The target is a type II toxin-antitoxin system HicA family toxin from Myxococcota.

Target sequence: MKASEVVAEILRRGGRKLRQKGSHARYECACGTNKTTVPIHPGELGRGLLGAIEKDLEPCFGKRWLLGK

Starting nanobody, numbered sequentially along the chain: QVQLQESGGGLVAAGGSLRLSCAASGNTDGIALMGWYRQAPGKERELVASIFPNGKARYADSVKGRFTISRDNAKNTVYLAMASLKPEDTAVYYCAASPNGLGYLYGGPAKYYDYWGQGTQVTVSS

The predicted pose of the binder on its target:
């Protein structure tokens, strides 16, 4: 899964970008209380990183919202 | 596919209380927003309350201070505690669920919810 696909899913669910500092973009979920950082790189993101992003926004987007597909 | 099943509706005197429950079953992964809508005869379906898994909630102005939404994520169940009921609260109450938070952001249009229950009747006698 690429960074662009992760970002698209966050946005589709009502999240938004807060800022970008270098290659790292900060996103928040639709509820406004949960946040995560997405590394913006052309390659695929590692499974452990995808799991961390999923866990960060799970309180807003529900269990397995990213990797349960 | 997600199925939603409401319970707890009925007839109650004005000033009384009811507690609605809605259990989600099937593939509940990625359900973000759950909520309650109601539809009175001759009216459009309107938002009552919505809630995220973290407990953050939103209420229609007409029910603030009287209704409380809560959620049990382990059971995939949402509740609506209704107190100080008025005849104007008479309606069919529908449970709704969505994989996105758009219904919270945009004030509750029903089009932002993907899954709906069959409804439970609440009747408040004066």
């Amino acid at each position: 899964m690429k960074a662009s696909e992760v970002v698209a899913e966050i946005l589709r669910r009502g999240g938004r970008k807060l800022r970008q500092k270098g290659s790292h973009a900060r996103y928040e979920c639709a509820c406004g209380t949960n946040k995560t950082t997405v590394p913006i790189h052309p390659g695929e993101l590692g499974r452990g990183l995808l799991g961390a992003i999923e866990k960060d926004l799970e309180p807003c987007f529900g269990k397995r919202w990213l990797l349960g597909k | 596919q997600v199925q939603l099943q409401e319970s707890g509706g009925g007839l109650v005197a004005a000033g009384g209380s009811l507690r609605l429950s809605c259990a989600a079953s099937g593939n509940t992964d990625g359900i973000a927003l759950m909520g309650w809508y109601r539809q009175a005869p001759g009216k459009e379906r309107e938002l009552v309350a919505s809630i995220f898994p973290n407990g953050k909630a939103r209420y229609a102005d007409s029910v603030k201070g009287r209704f409380t939404i809560s959620r049990d994520n382990a059971k995939n169940t949402v509740y609506l505690a209704m107190a100080s009921l008025k005849p104007e609260d008479t309606a069919v109450y529908y449970c709704a669920a969505s994989p996105n938070g758009l219904g919270y952001l945009y004030g509750g249009p029903a089009k932002y919810y993907d899954y709906w229950g069959q409804g439970t009747q609440v009747t408040v006698s004066s």

All structures and binding outcomes here are computed predictions, not laboratory measurements.

The binder's Ala32, in CDR1, rests against the target's Phe61. What does Ala32Thr do? It is predicted to diminish binding sharply. The variant has no reliable pose, and a likely reason is that the space beside Phe61 fits a methyl group but not a branched side chain.

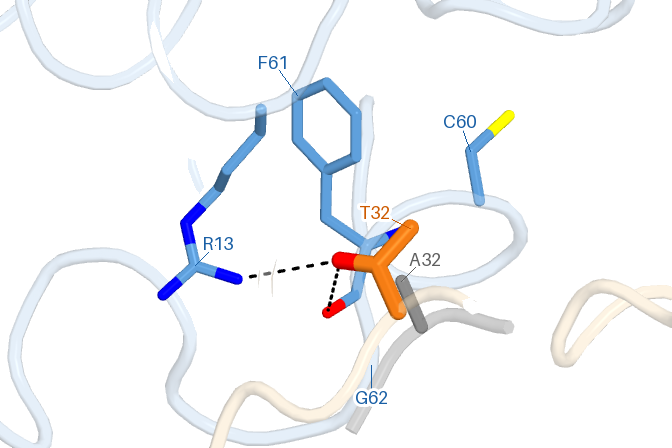
Ala32Thr near target Arg13, Cys60, Phe61 and Gly62, with the old side chain gray, the new one orange and target residues blue. In every panel, a dashed line is a polar contact in that particular model; the text counts only contacts that most of the models share.

In CDR2, the binder's Lys56 hydrogen-bonds to the backbone of target Cys31. How does Lys56Tyr fare? This substitution is predicted to diminish binding greatly. No dependable complex emerges, perhaps because a rigid ring cannot reach the backbone as lysine's flexible arm does.

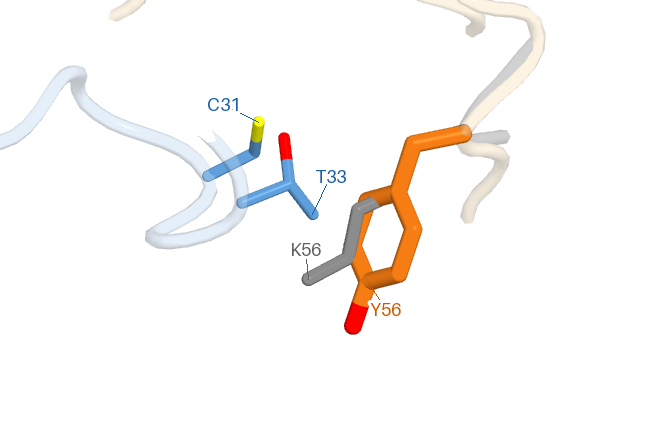
Lys56Tyr with target Cys31 and Thr33.

The binder's Asn54, also in CDR2, hydrogen-bonds to target Thr33 and Asn34 and lies against Pro59, sharing a backbone hydrogen bond with it. What follows from Asn54Tyr? Predicted binding falls steeply, and the pose becomes uncertain. Tyrosine is probably too large to reproduce the small amide's polar contacts.

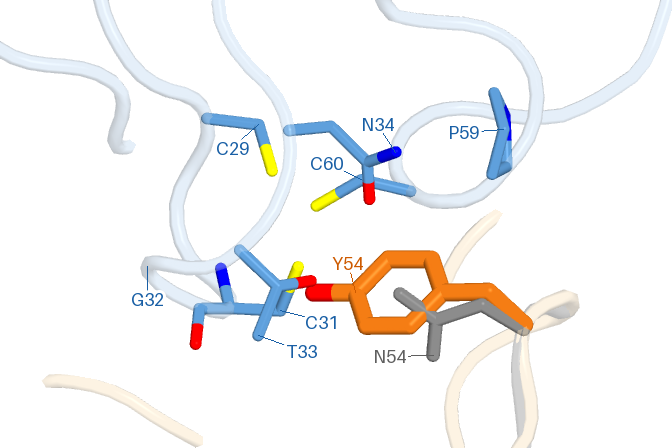
Asn54Tyr, overlaid on the parent's pose, near target Thr33, Asn34 and Pro59.

The backbone of the binder's Pro99, in CDR3, hydrogen-bonds to target Arg13. What is the effect of Pro99Thr? It is predicted to boost binding, and this variant becomes the parent sequence. Thr99 keeps the bond to Arg13 and adds one to target Arg12, which may explain the gain.

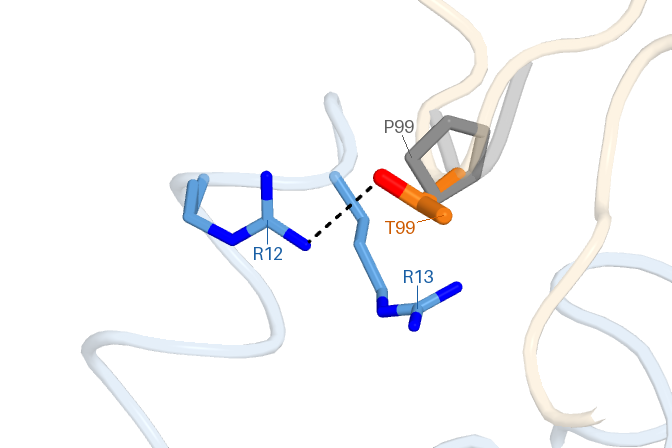
Pro99Thr with target Arg12 and Arg13.

In the parent sequence, CDR1's Asp29 lies against target Arg64 and forms a salt bridge with it. How does Asp29Thr compare? The substitution is predicted to diminish binding. Thr29 still touches Arg64 and reaches target Gly68, but neutral contact apparently does not make up for the missing charge pair.

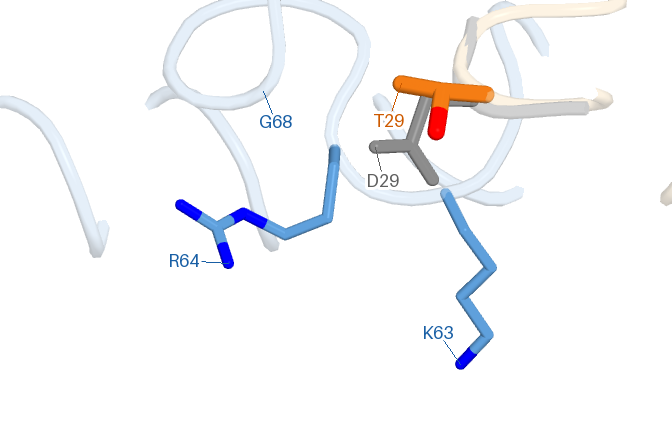
Asp29Thr with target Lys63, Arg64 and Gly68.

What happens with Ala32Ile, at the binder's contact with target Phe61? Binding is predicted to diminish markedly, with no trustworthy pose. Polar threonine and nonpolar isoleucine fare alike here, which points to size or branching as the obstacle.

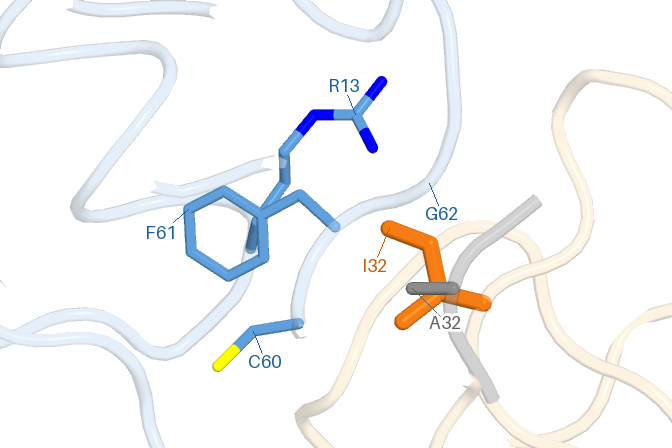
Ala32Ile with target Arg13, Cys60, Phe61 and Gly62.

The binder's Leu105, in CDR3, sits against target Gly14 and Ala30. What does Leu105Phe bring? It is predicted to diminish binding substantially. Phe105 touches only Ala30, and the binder's Asn54 loses its hydrogen bond to target Asn34. The flat ring seems to fit these small residues less well and may shift the binder.

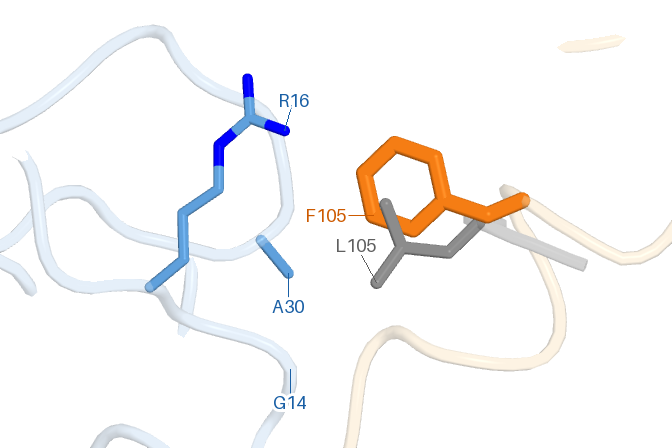
Leu105Phe with target Gly14, Arg16 and Ala30.

CDR3's Asn100 leans on target Arg13. Where does Asn100Thr lead? This variant is predicted to boost binding and becomes the parent sequence, now carrying both Thr99 and Thr100. The new residue leans on Arg13 too, so the contacts do not explain the improvement.

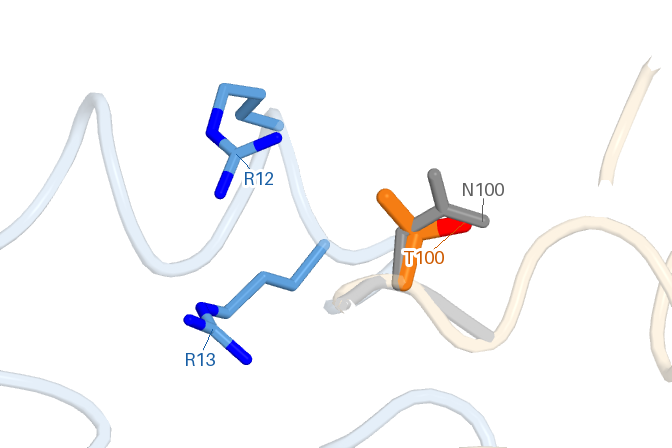
Asn100Thr with target Arg12 and Arg13.

The binder's Pro53, in CDR2, nestles against target Pro59 and Cys60. How does Pro53Leu perform? A large drop in binding is predicted. Leu53 touches target Glu58, Pro59 and Gly62 but leaves Cys60, while the binder's Lys56 loses a contact it has in the parent with target Thr33. Proline's compact ring may be what seats the loop.

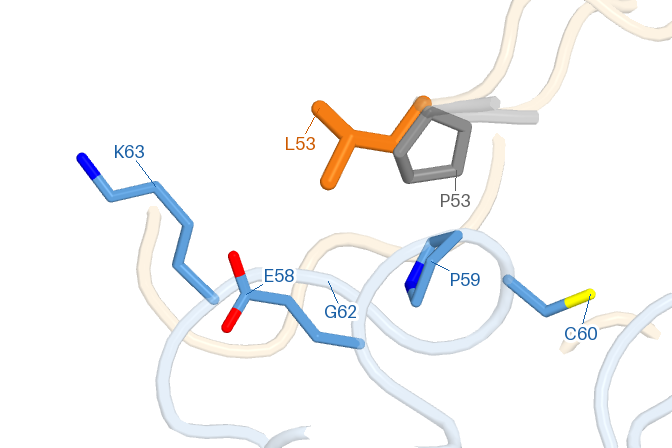
Pro53Leu with target Glu58, Pro59, Cys60 and Gly62.

What comes of Leu105Asp, where the binder's leucine covers target Gly14 and Ala30? It is predicted to diminish binding severely. Asp105 trades those contacts for a salt bridge with target Arg16. The binder's Leu102 gains contact with target Gly14, but its Lys56 slips off target Thr33. As with phenylalanine, losing leucine's nonpolar fit is the likely cost.

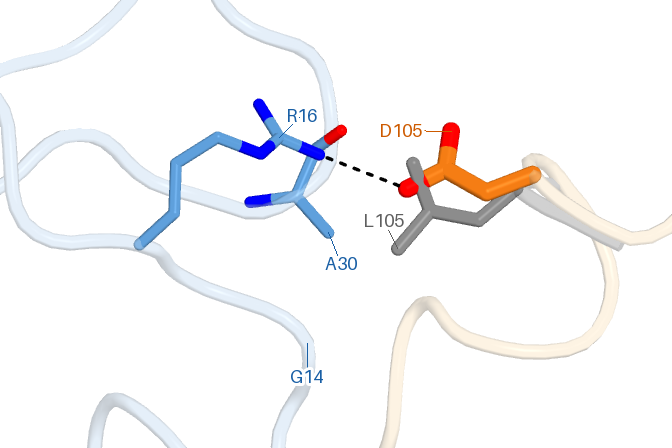
Leu105Asp with target Gly14, Arg16 and Ala30.

How does Pro53Ser behave at the binder's contact with target Pro59 and Cys60? It is predicted to diminish binding considerably. Ser53 hydrogen-bonds to the backbone of target Glu58 and Pro59 in place of proline's snug contacts. Since both a larger and a smaller residue lose ground, proline's shape or rigidity probably matters.

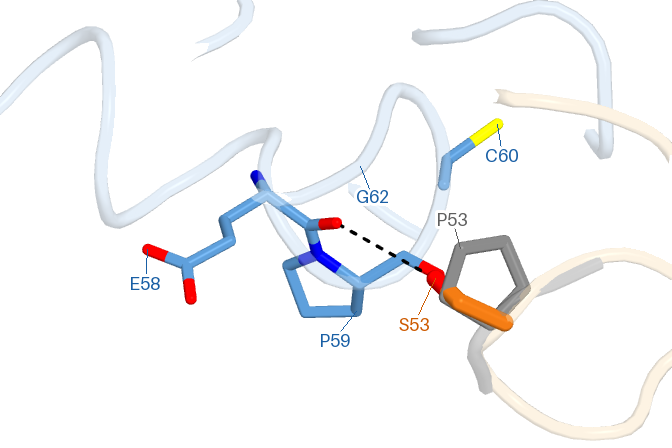
Pro53Ser with target Glu58, Pro59, Cys60 and Gly62.

The binder's Gly101, in CDR3, shares a backbone hydrogen bond with target Arg13. What does Gly101Glu change? Binding is predicted to diminish strongly. Glu101 keeps that bond, touches target Cys29, Ala30 and Phe61, and hydrogen-bonds to the Ala30 backbone. However, the binder's Phe52 loses target Ala30 and Cys60, and its Asn54 loses the bond to target Asn34. The added side chain appears to crowd CDR2 aside.

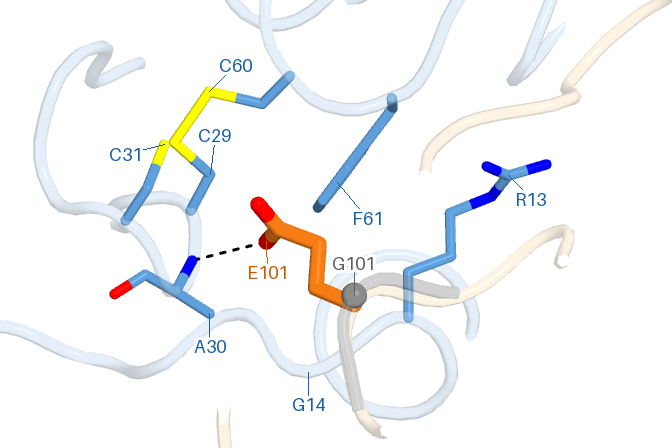
Gly101Glu with target Arg13, Cys29, Ala30 and Phe61.

CDR3's Leu102 only grazes target Arg12, Arg13 and Gly14. What is the result of Leu102Gly? It is predicted to diminish binding by a wide margin. Gly102 makes no lasting target contact, and the binder's Asn54, Lys56 and Thr100 lose their links to target Asn34, Thr33 and Arg13, respectively. Leucine may support the loop's shape, which flexible glycine would loosen.

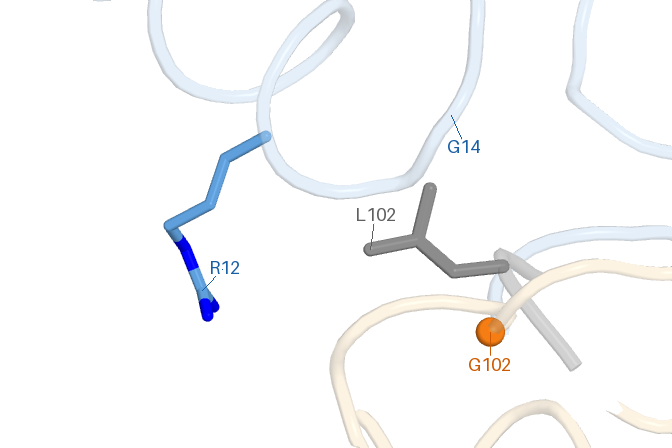
Leu102Gly with target Arg12 and Gly14.

The ring of the binder's Phe52, in CDR2, lies across target Ala30, Cys31 and Cys60. How does Phe52Ile turn out? Predicted binding declines sharply, and no convincing pose is found. Isoleucine is hydrophobic too, but probably lacks the breadth to span this patch.

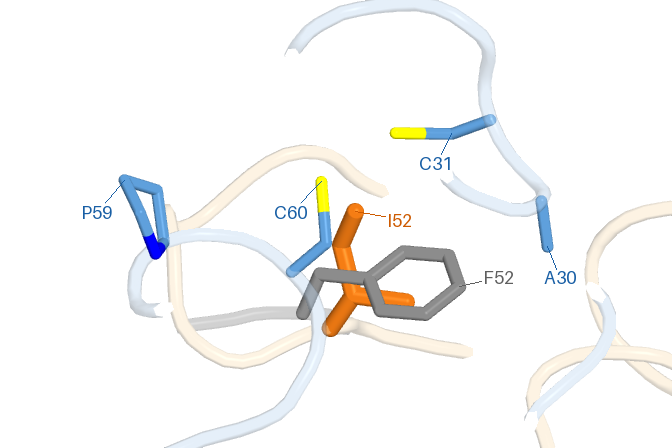
Phe52Ile with target Ala30, Cys31, Pro59 and Cys60.

In CDR1, the binder's Ile31 just brushes target Phe61 and Gly62. What does Ile31Arg do? The substitution is predicted to diminish binding greatly, leaving the pose unresolved. Such slight contacts do not explain this, though a long, charged side chain might disturb the loop.

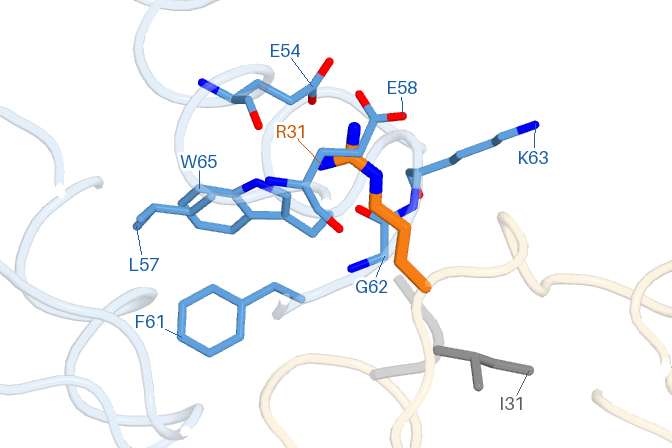
Ile31Arg, overlaid on the parent's pose, near target Glu58, Phe61, Gly62 and Lys63.

What about Phe52Lys, where the binder's ring meets target Ala30, Cys31 and Cys60? It is predicted to diminish binding heavily, without a reliable pose. Like isoleucine, lysine offers no broad aromatic face, and it may also place a charge against a largely nonpolar surface.

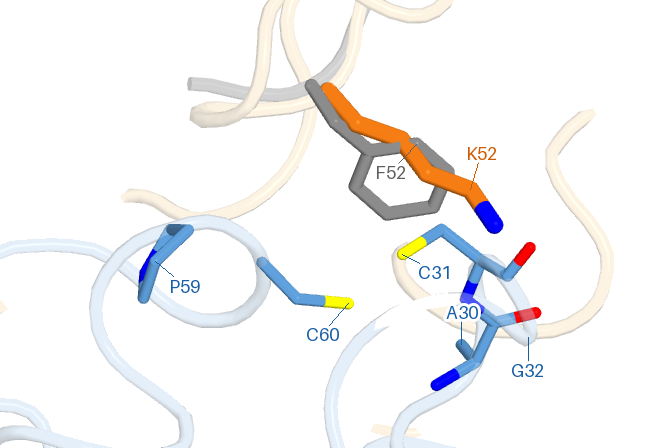
Phe52Lys, overlaid on the parent's pose, near target Ala30, Cys31, Pro59 and Cys60.

The best design overall carries Pro99Thr and Asn100Thr. It is predicted to bind far better than the starting nanobody, and its interface is modelled with confidence.

Final sequence: QVQLQESGGGLVAAGGSLRLSCAASGNTDGIALMGWYRQAPGKERELVASIFPNGKARYADSVKGRFTISRDNAKNTVYLAMASLKPEDTAVYYCAASTTGLGYLYGGPAKYYDYWGQGTQVTVSS

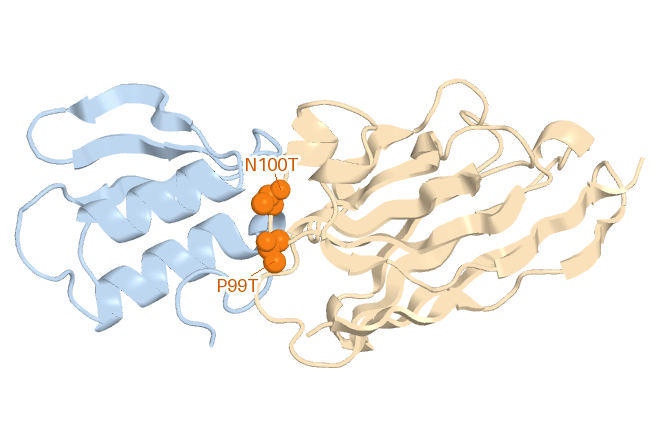
The final complex, with the target pale blue, the binder pale orange and side chains that differ from the start as orange spheres.

Against this target, the predictions favor an intact CDR2: aromatic Phe52 over target Ala30, Cys31 and Cys60, compact Pro53 against target Pro59 and Cys60, Asn54 bonding to target Thr33 and Asn34, and Lys56 reaching the target's Cys31 backbone. In CDR1, they favor acidic Asp29 opposite target Arg64 and small Ala32 beside target Phe61, with the binder's Gly30 backbone bonding to target Arg13 and Lys63.

In CDR3, they favor threonine at 99 and 100 beside target Arg13, although the Thr99 bond to target Arg12 is absent from the final model. Glycine suits binder position 101, and leucine suits 105, over target Gly14 and Ala30.

The predictions argue against added bulk at binder positions 32, 54 and 101, and against replacing Ile31 or Leu102 merely because they scarcely touch the target. They also disfavor trading close nonpolar contacts for a new hydrogen bond or salt bridge.